# Shaping a nanobody against glycine cleavage system protein H

The surface this nanobody covers on glycine cleavage system protein H from Victivallis vadensis combines an exposed strand, a loop bearing a glutamate, and nonpolar side chains on a nearby helix. Every structure and binding effect described here is computed, not measured.

Target: MKLYCKEHLWLERRGNDWLLGLTDYAIAMLGEIIWLEFSNSLDCEQGTAIVTLESSKIAWEIVSPVTAEVIEWNPRLQDDPGLLNRSPEQQGWFCRLRNVQPDPSVWMPCEAYLNYTEGL

Starting nanobody: QVQLQESGGGLVQAGGSLRLSCAASGRTDSIVLLGWFRQAPGTEREFVAAIFWSLGSRYYADSVKGRFTISIDKAKNTVYLQMNSLKPEDTAVYYCAAKGPEGLFKVPAYWGQGTQVTVSS

In silico complex, binder last:
Amino acid sequence: MKLYCKEHLWLERRGNDWLLGLTDYAIAMLGEIIWLEFSNSLDCEQGTAIVTLESSKIAWEIVSPVTAEVIEWNPRLQDDPGLLNRSPEQQGWFCRLRNVQPDPSVWMPCEAYLNYTEGL
Amino acid sequence: QVQLQESGGGLVQAGGSLRLSCAASGRTDSIVLLGWFRQAPGTEREFVAAIFWSLGSRYYADSVKGRFTISIDKAKNTVYLQMNSLKPEDTAVYYCAAKGPEGLFKVPAYWGQGTQVTVSS
């Protein structure tokens, strides 16, 4: 199961855990990712900064869309920011989360997200 | 319809600070992204900063990163731009703008009237 929010993050279930990352749409807007930094916290609260990205065009401070325990930050992405450009919705995940309860007022299925981005 | 009203512009010396405000009214439930653009004489209008209405993720142009902070007060339907360490190059008319998430690189649907910011050397 994969869910999307209006701030262009995706959340994908992996057993009892969830992966969090940035959509293809967002990467197309950002261009080449030059640098990133994780908060590297053991948990996150909704609305707190978790990732800062720098592209050739802009800097983006991403806040957490959920309150959850962080099990792992993606070490491949930390070592290779360009992985976000090459595989944003697969290998370019930010972190693996536990105890996620997606709020249906925030999270939408893929078809709804595609409709949302087409209206943009 | 969304209406945007800027305030807080003025004259300030280099190194100084200003805080701009943008009050949104009308159909504000349709706003996804609210932000700031600026235009100096003889230049094209350029992106400054934006914030998502829903959760508060933020975007900044590289030229203002670390100096400017965008924030939102949802209860007042107001977005703020705190501008610190101002430089003469920041002199421009600042416009509040609203649209969907593509607004960083596409024309926003709604614009304010603009507020002048002048930074003297």

Numbering runs sequentially along each chain, not by an antibody scheme. At the start, the binder's CDR2 loop gathers around target Glu7 and runs alongside the strand from Ile58 to Val63, while CDR3 rests on target Met29. Each round mutates the best design so far and is compared with it.

## 1. Glu102Met

Does Glu102Met weaken the interaction between binder and target?

Result: Yes, the predicted interaction is much weaker. Binder Glu102, in CDR3, only grazes target Leu120, yet the methionine variant has no reliable bound position. So slight a contact does not explain the loss. The starting design stays.

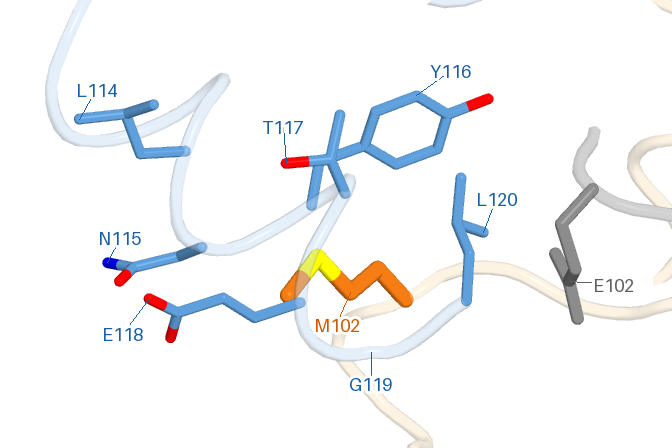
Glu102Met near target Tyr116 and Leu120, with the old side chain gray, the new one orange and target residues blue. Here and below, any dashes link polar atoms that lie close in one sampled model; only those that persist from model to model count as bonds in the text.

## 2. Leu55Met

What does Leu55Met do to affinity?

Result: Predicted affinity falls sharply. In CDR2, binder Leu55 lies against target Glu7, Gln46 and Pro65, and its backbone hydrogen-bonds to Glu7. With methionine, no convincing complex emerges. Both residues are nonpolar, so leucine's branched shape may matter here. Leucine stays.

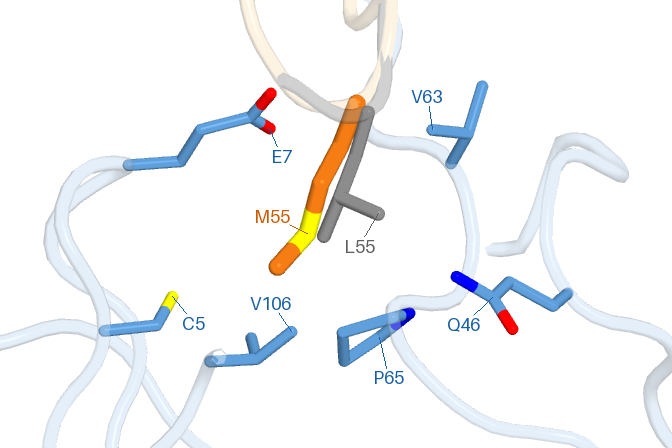
Leu55Met beside target Glu7, Gln46 and Pro65.

## 3. Leu55Thr/Tyr59Val

Is Leu55Thr/Tyr59Val a better binder, a worse one, or equivalent?

Result: A far worse binder, by prediction, and its placement is uncertain. Threonine shortens the side chain that meets target Gln46 and Pro65, while valine removes the CDR2 ring covering target Ile58 and Trp60. Either could cost nonpolar contact, and neither is kept.

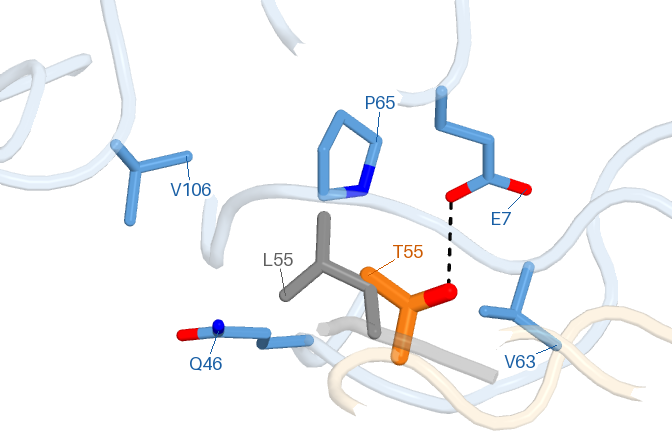
Leu55Thr with target Glu7, Gln46 and Pro65.

## 4. Gly100Ser

If we swap in Gly100Ser, does the binder hold on any differently?

Result: Yes, it is predicted to lose much of its hold. Binder Gly100 hardly meets target Leu120, and the serine variant cannot be placed reliably. The contacts offer no explanation, though CDR3 may need glycine's backbone freedom. Glycine remains.

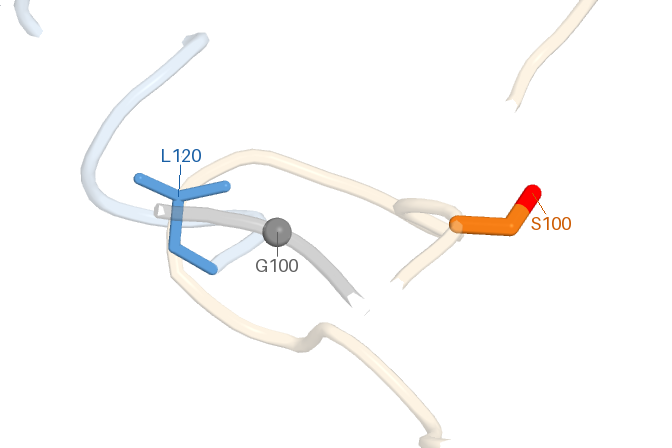
Gly100Ser near target Leu120.

## 5. Leu55Gly/Pro101Ser

Does Leu55Gly/Pro101Ser weaken the interaction?

Result: Yes, the modelled interaction weakens greatly, leaving no dependable binding geometry. Glycine removes the side chain lying against target Glu7, Gln46 and Pro65. Serine replaces a rigid CDR3 proline that just brushes target Tyr116 and Leu120. Losing leucine is a plausible cause, but the effects cannot be separated. Both mutations are dropped.

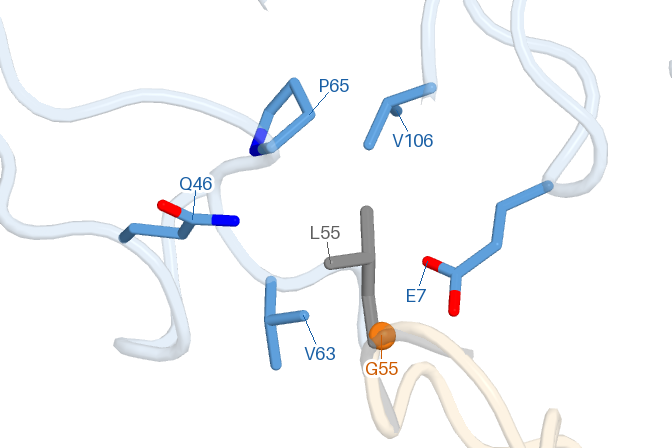
Leu55Gly beside target Glu7, Gln46 and Pro65.

## 6. Phe52Tyr/Leu55Val

How does Phe52Tyr/Leu55Val affect affinity?

Result: Computed affinity drops steeply. Binder Phe52, in CDR2, nestles against target Glu7, His8 and Trp60. Tyrosine adds a hydroxyl that may not fit there, while valine shortens the reach of position 55. The variant has no clear bound arrangement, and the pair is discarded.

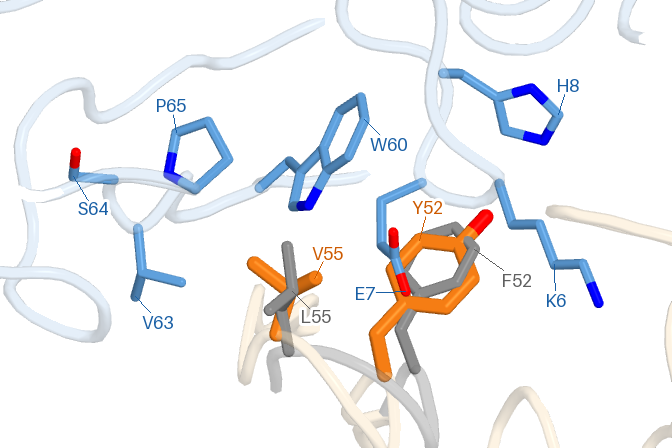
Phe52Tyr/Leu55Val with target Glu7, His8, Trp60 and Pro65.

## 7. Ser57Met/Arg58Glu

Is Ser57Met/Arg58Glu better, worse, or equivalent?

Result: It is predicted to be a much worse binder, with no trustworthy complex. In CDR2, binder Ser57 hydrogen-bonds to target Glu7 and the Val63 backbone, and binder Arg58 forms a salt bridge with target Glu61. Methionine trades a hydroxyl for bulk, and glutamate would face a like charge. Either might be responsible, and the starting design stands.

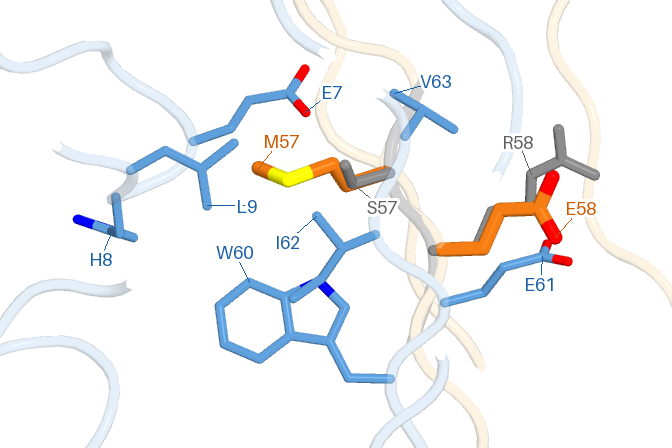
Ser57Met/Arg58Glu alongside target Glu7, Glu61 and Val63.

## 8. Ser57Gly

With Ser57Gly, does the binder hold on any differently?

Result: Yes, it is predicted to hold on far better. Binder Gly57 keeps the backbone hydrogen bond to target Glu7 but gives up serine's side-chain bonds to Glu7 and the Val63 backbone. Lost bonds do not explain a gain; perhaps glycine lets the loop settle against the strand with less strain. This becomes the best design so far.

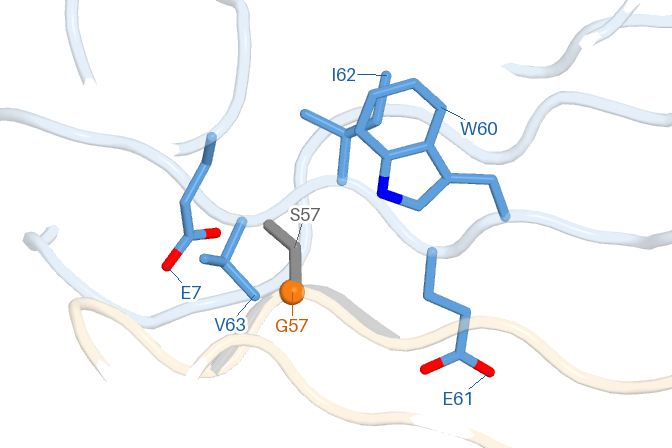
Ser57Gly near target Glu7, Glu61 and Val63.

## 9. Phe52Asn/Gly103Ser

Does Phe52Asn/Gly103Ser weaken the interaction?

Result: Yes, severely, according to the prediction, and the binder's position becomes uncertain. Asparagine puts a small polar group where a ring met target Glu7, His8 and Trp60. Binder Gly103, in CDR3, has no consistent target contact, so suspicion falls on position 52, without proof. Neither mutation is kept.

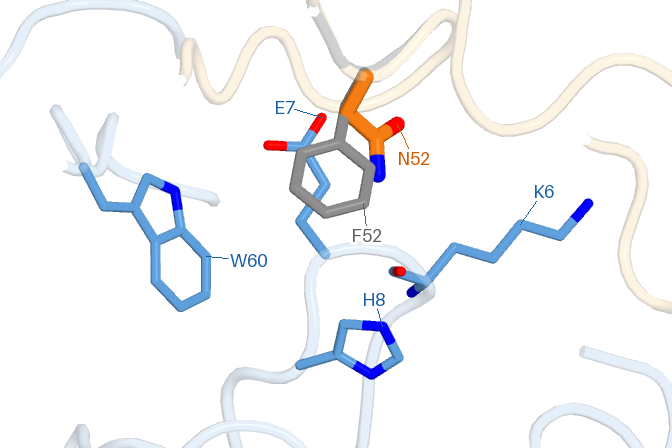
Phe52Asn beside target Glu7, His8 and Trp60.

## 10. Phe52Ala

What is the effect of Phe52Ala on affinity?

Result: Predicted affinity decreases greatly, and no reliable complex forms. This mutation isolates the ring, since alanine is still nonpolar but probably too short to span target His8 and Trp60. Together with the tyrosine and asparagine variants, it suggests a site suited to an unmodified phenyl ring. Phenylalanine stays.

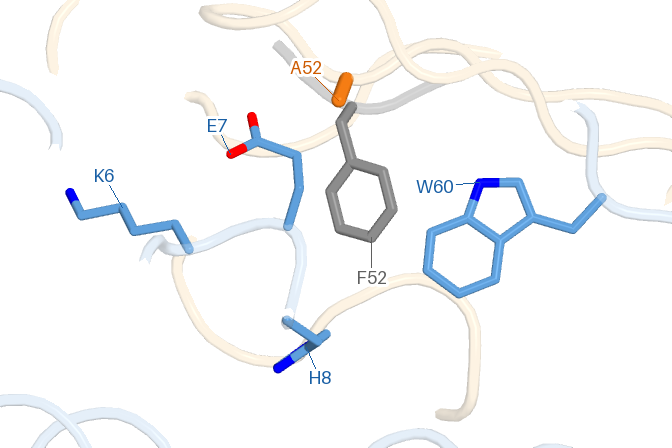
Phe52Ala with target Glu7, His8 and Trp60.

## 11. Gly56Lys/Tyr59Glu

Is Gly56Lys/Tyr59Glu better, worse, or equivalent?

Result: A far worse binder is predicted, with no settled placement. Binder Gly56 hydrogen-bonds to target Glu7 through its backbone, and lysine could distort that part of CDR2 despite its complementary charge. Glutamate at 59 would set a charge against nonpolar target Ile58 and Trp60. Blame cannot be divided, and both are dropped.

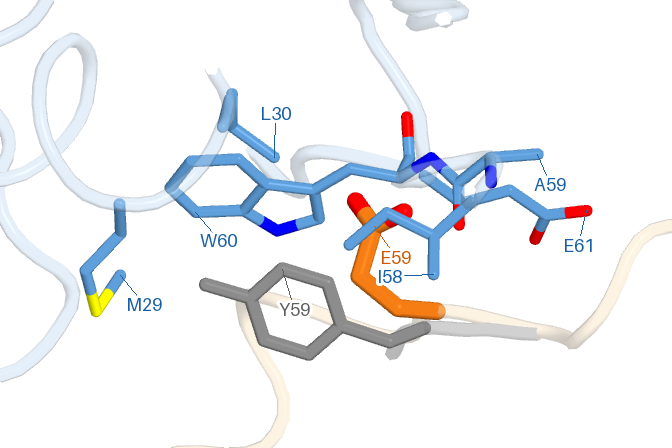
Tyr59Glu near target Leu30, Ile58 and Trp60.

## 12. Tyr59Trp/Gly103Glu

If we swap in Tyr59Trp/Gly103Glu, does the hold change?

Result: Yes, the modelled hold is plainly better. Binder Trp59 keeps tyrosine's contacts with target Ile58 and Trp60 and also reaches Leu30. Glu103, like the glycine before it, makes no lasting contact. The broader ring probably helps by covering more nonpolar surface, although it is not tested alone. Both mutations carry forward.

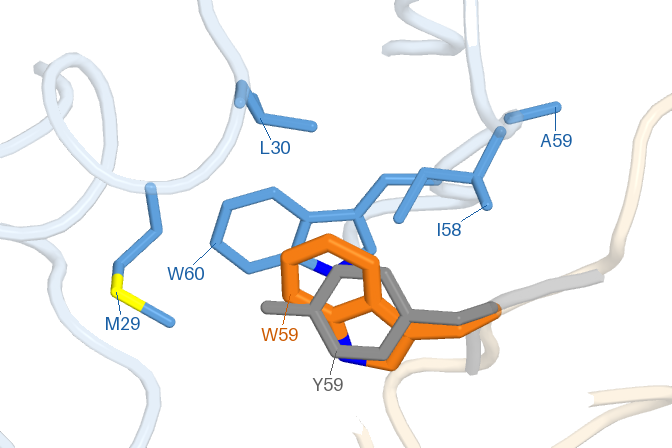
Tyr59Trp beside target Leu30, Ile58 and Trp60.

## 13. Gly57Pro/Glu102Lys

Does Gly57Pro/Glu102Lys weaken the interaction?

Result: Yes, the computed interaction is far weaker, with no credible bound position. Proline lacks the backbone NH with which binder Gly57 can bond to target Glu7. Binder Glu102 by now hydrogen-bonds to target His8 and rests on Met29, and lysine reverses its charge. Either mutation could do the damage, and neither is kept.

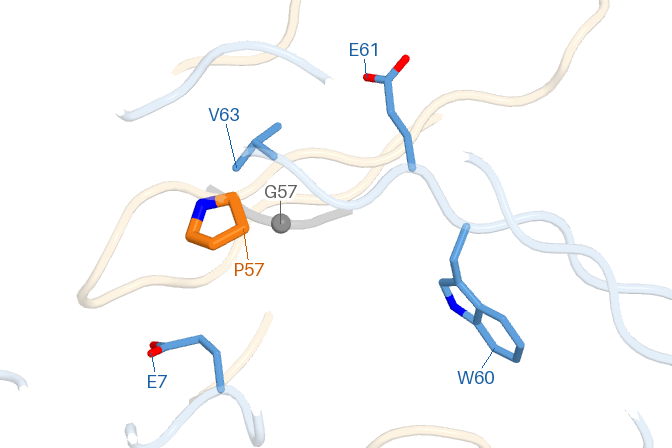
Gly57Pro near target Glu7, Glu61 and Val63.

## 14. Pro101Ser/Glu102Met

How does Pro101Ser/Glu102Met affect affinity?

Result: Predicted affinity clearly increases. Binder Met102 gives up the hydrogen bond to target His8 but nestles among His8, Ala26, Met29 and Trp60, a largely nonpolar patch suited to its flexible side chain. Ser101 touches target Leu120, whereas proline lay against Tyr116.

Glu102Met alone fared badly in round 1, and Pro101Ser was in the unsuccessful pair of round 5. Serine may free the loop to seat methionine, or the intervening mutations may have repositioned CDR3. The pair joins the best design so far.

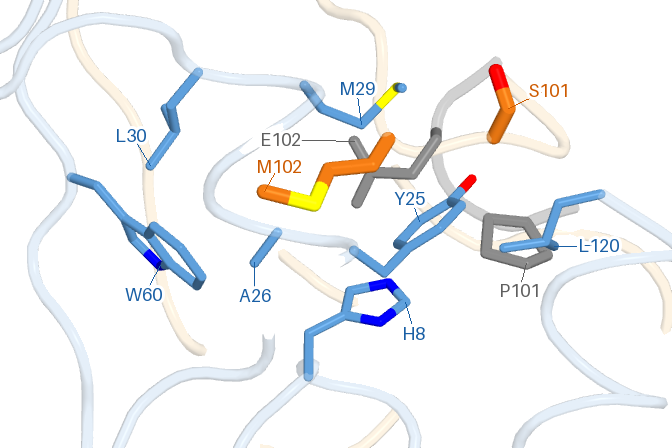
Pro101Ser/Glu102Met with target His8, Ala26, Met29, Trp60 and Leu120.

## 15. Arg58Lys/Trp59Tyr

Is Arg58Lys/Trp59Tyr better, worse, or equivalent?

Result: It is predicted to be a much worse binder. Binder Lys58 keeps the backbone hydrogen bond and packing with target Glu61 but loses the salt bridge. Tyr59 still covers target Ile58 and Trp60 but no longer reaches Leu30. Each conservative swap sheds an interaction, so both may contribute. Arginine and tryptophan stay.

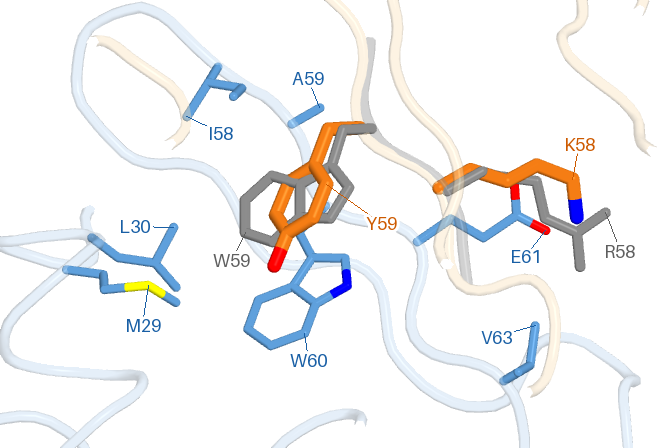
Arg58Lys/Trp59Tyr alongside target Leu30, Ile58, Trp60 and Glu61.

## What this target wants

The best design overall comes from round 14 and carries Ser57Gly/Tyr59Trp/Pro101Ser/Glu102Met/Gly103Glu. It is predicted to bind far better than the start, with a confidently modelled interface.

Final nanobody: QVQLQESGGGLVQAGGSLRLSCAASGRTDSIVLLGWFRQAPGTEREFVAAIFWSLGGRWYADSVKGRFTISIDKAKNTVYLQMNSLKPEDTAVYYCAAKGSMELFKVPAYWGQGTQVTVSS

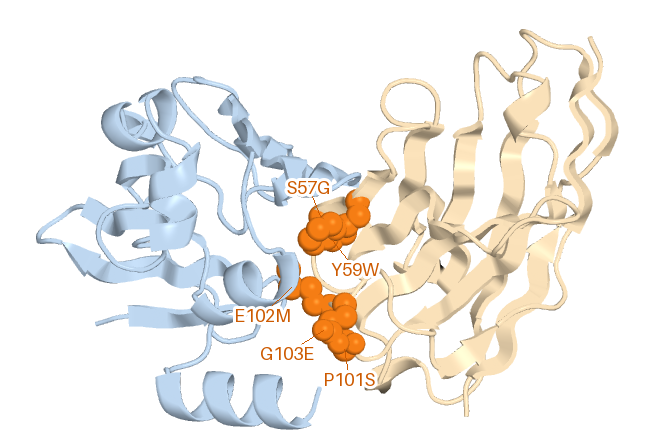
The final complex, with the target pale blue, the binder pale orange and side chains that differ from the start as orange spheres.

The predictions favor a CDR2 that surrounds target Glu7 with hydrogen bonds, from binder Ser54 and the backbones of Leu55, Gly56 and Gly57. Binder Arg58, Tyr60 and Asp62 pair backbone to backbone with target Glu61, Ala59 and Lys57, and arginine adds a salt bridge to Glu61.

Around these bonds, they favor well-fitted nonpolar side chains on the binder: phenylalanine at 52 against target His8 and Trp60, leucine at 55 against Pro65, and tryptophan at 59 across Leu30, Ile58 and Trp60. In CDR3, methionine at 102 suits the patch around target Met29, but gains only alongside Ser101 and the earlier mutations.

They argue against shrinking binder Phe52, replacing Leu55 or adding a side chain at Gly100. On evidence from paired mutations only, also avoid bulk at 56 or 57, proline at 57, loss of arginine at 58, and small or charged residues at 59.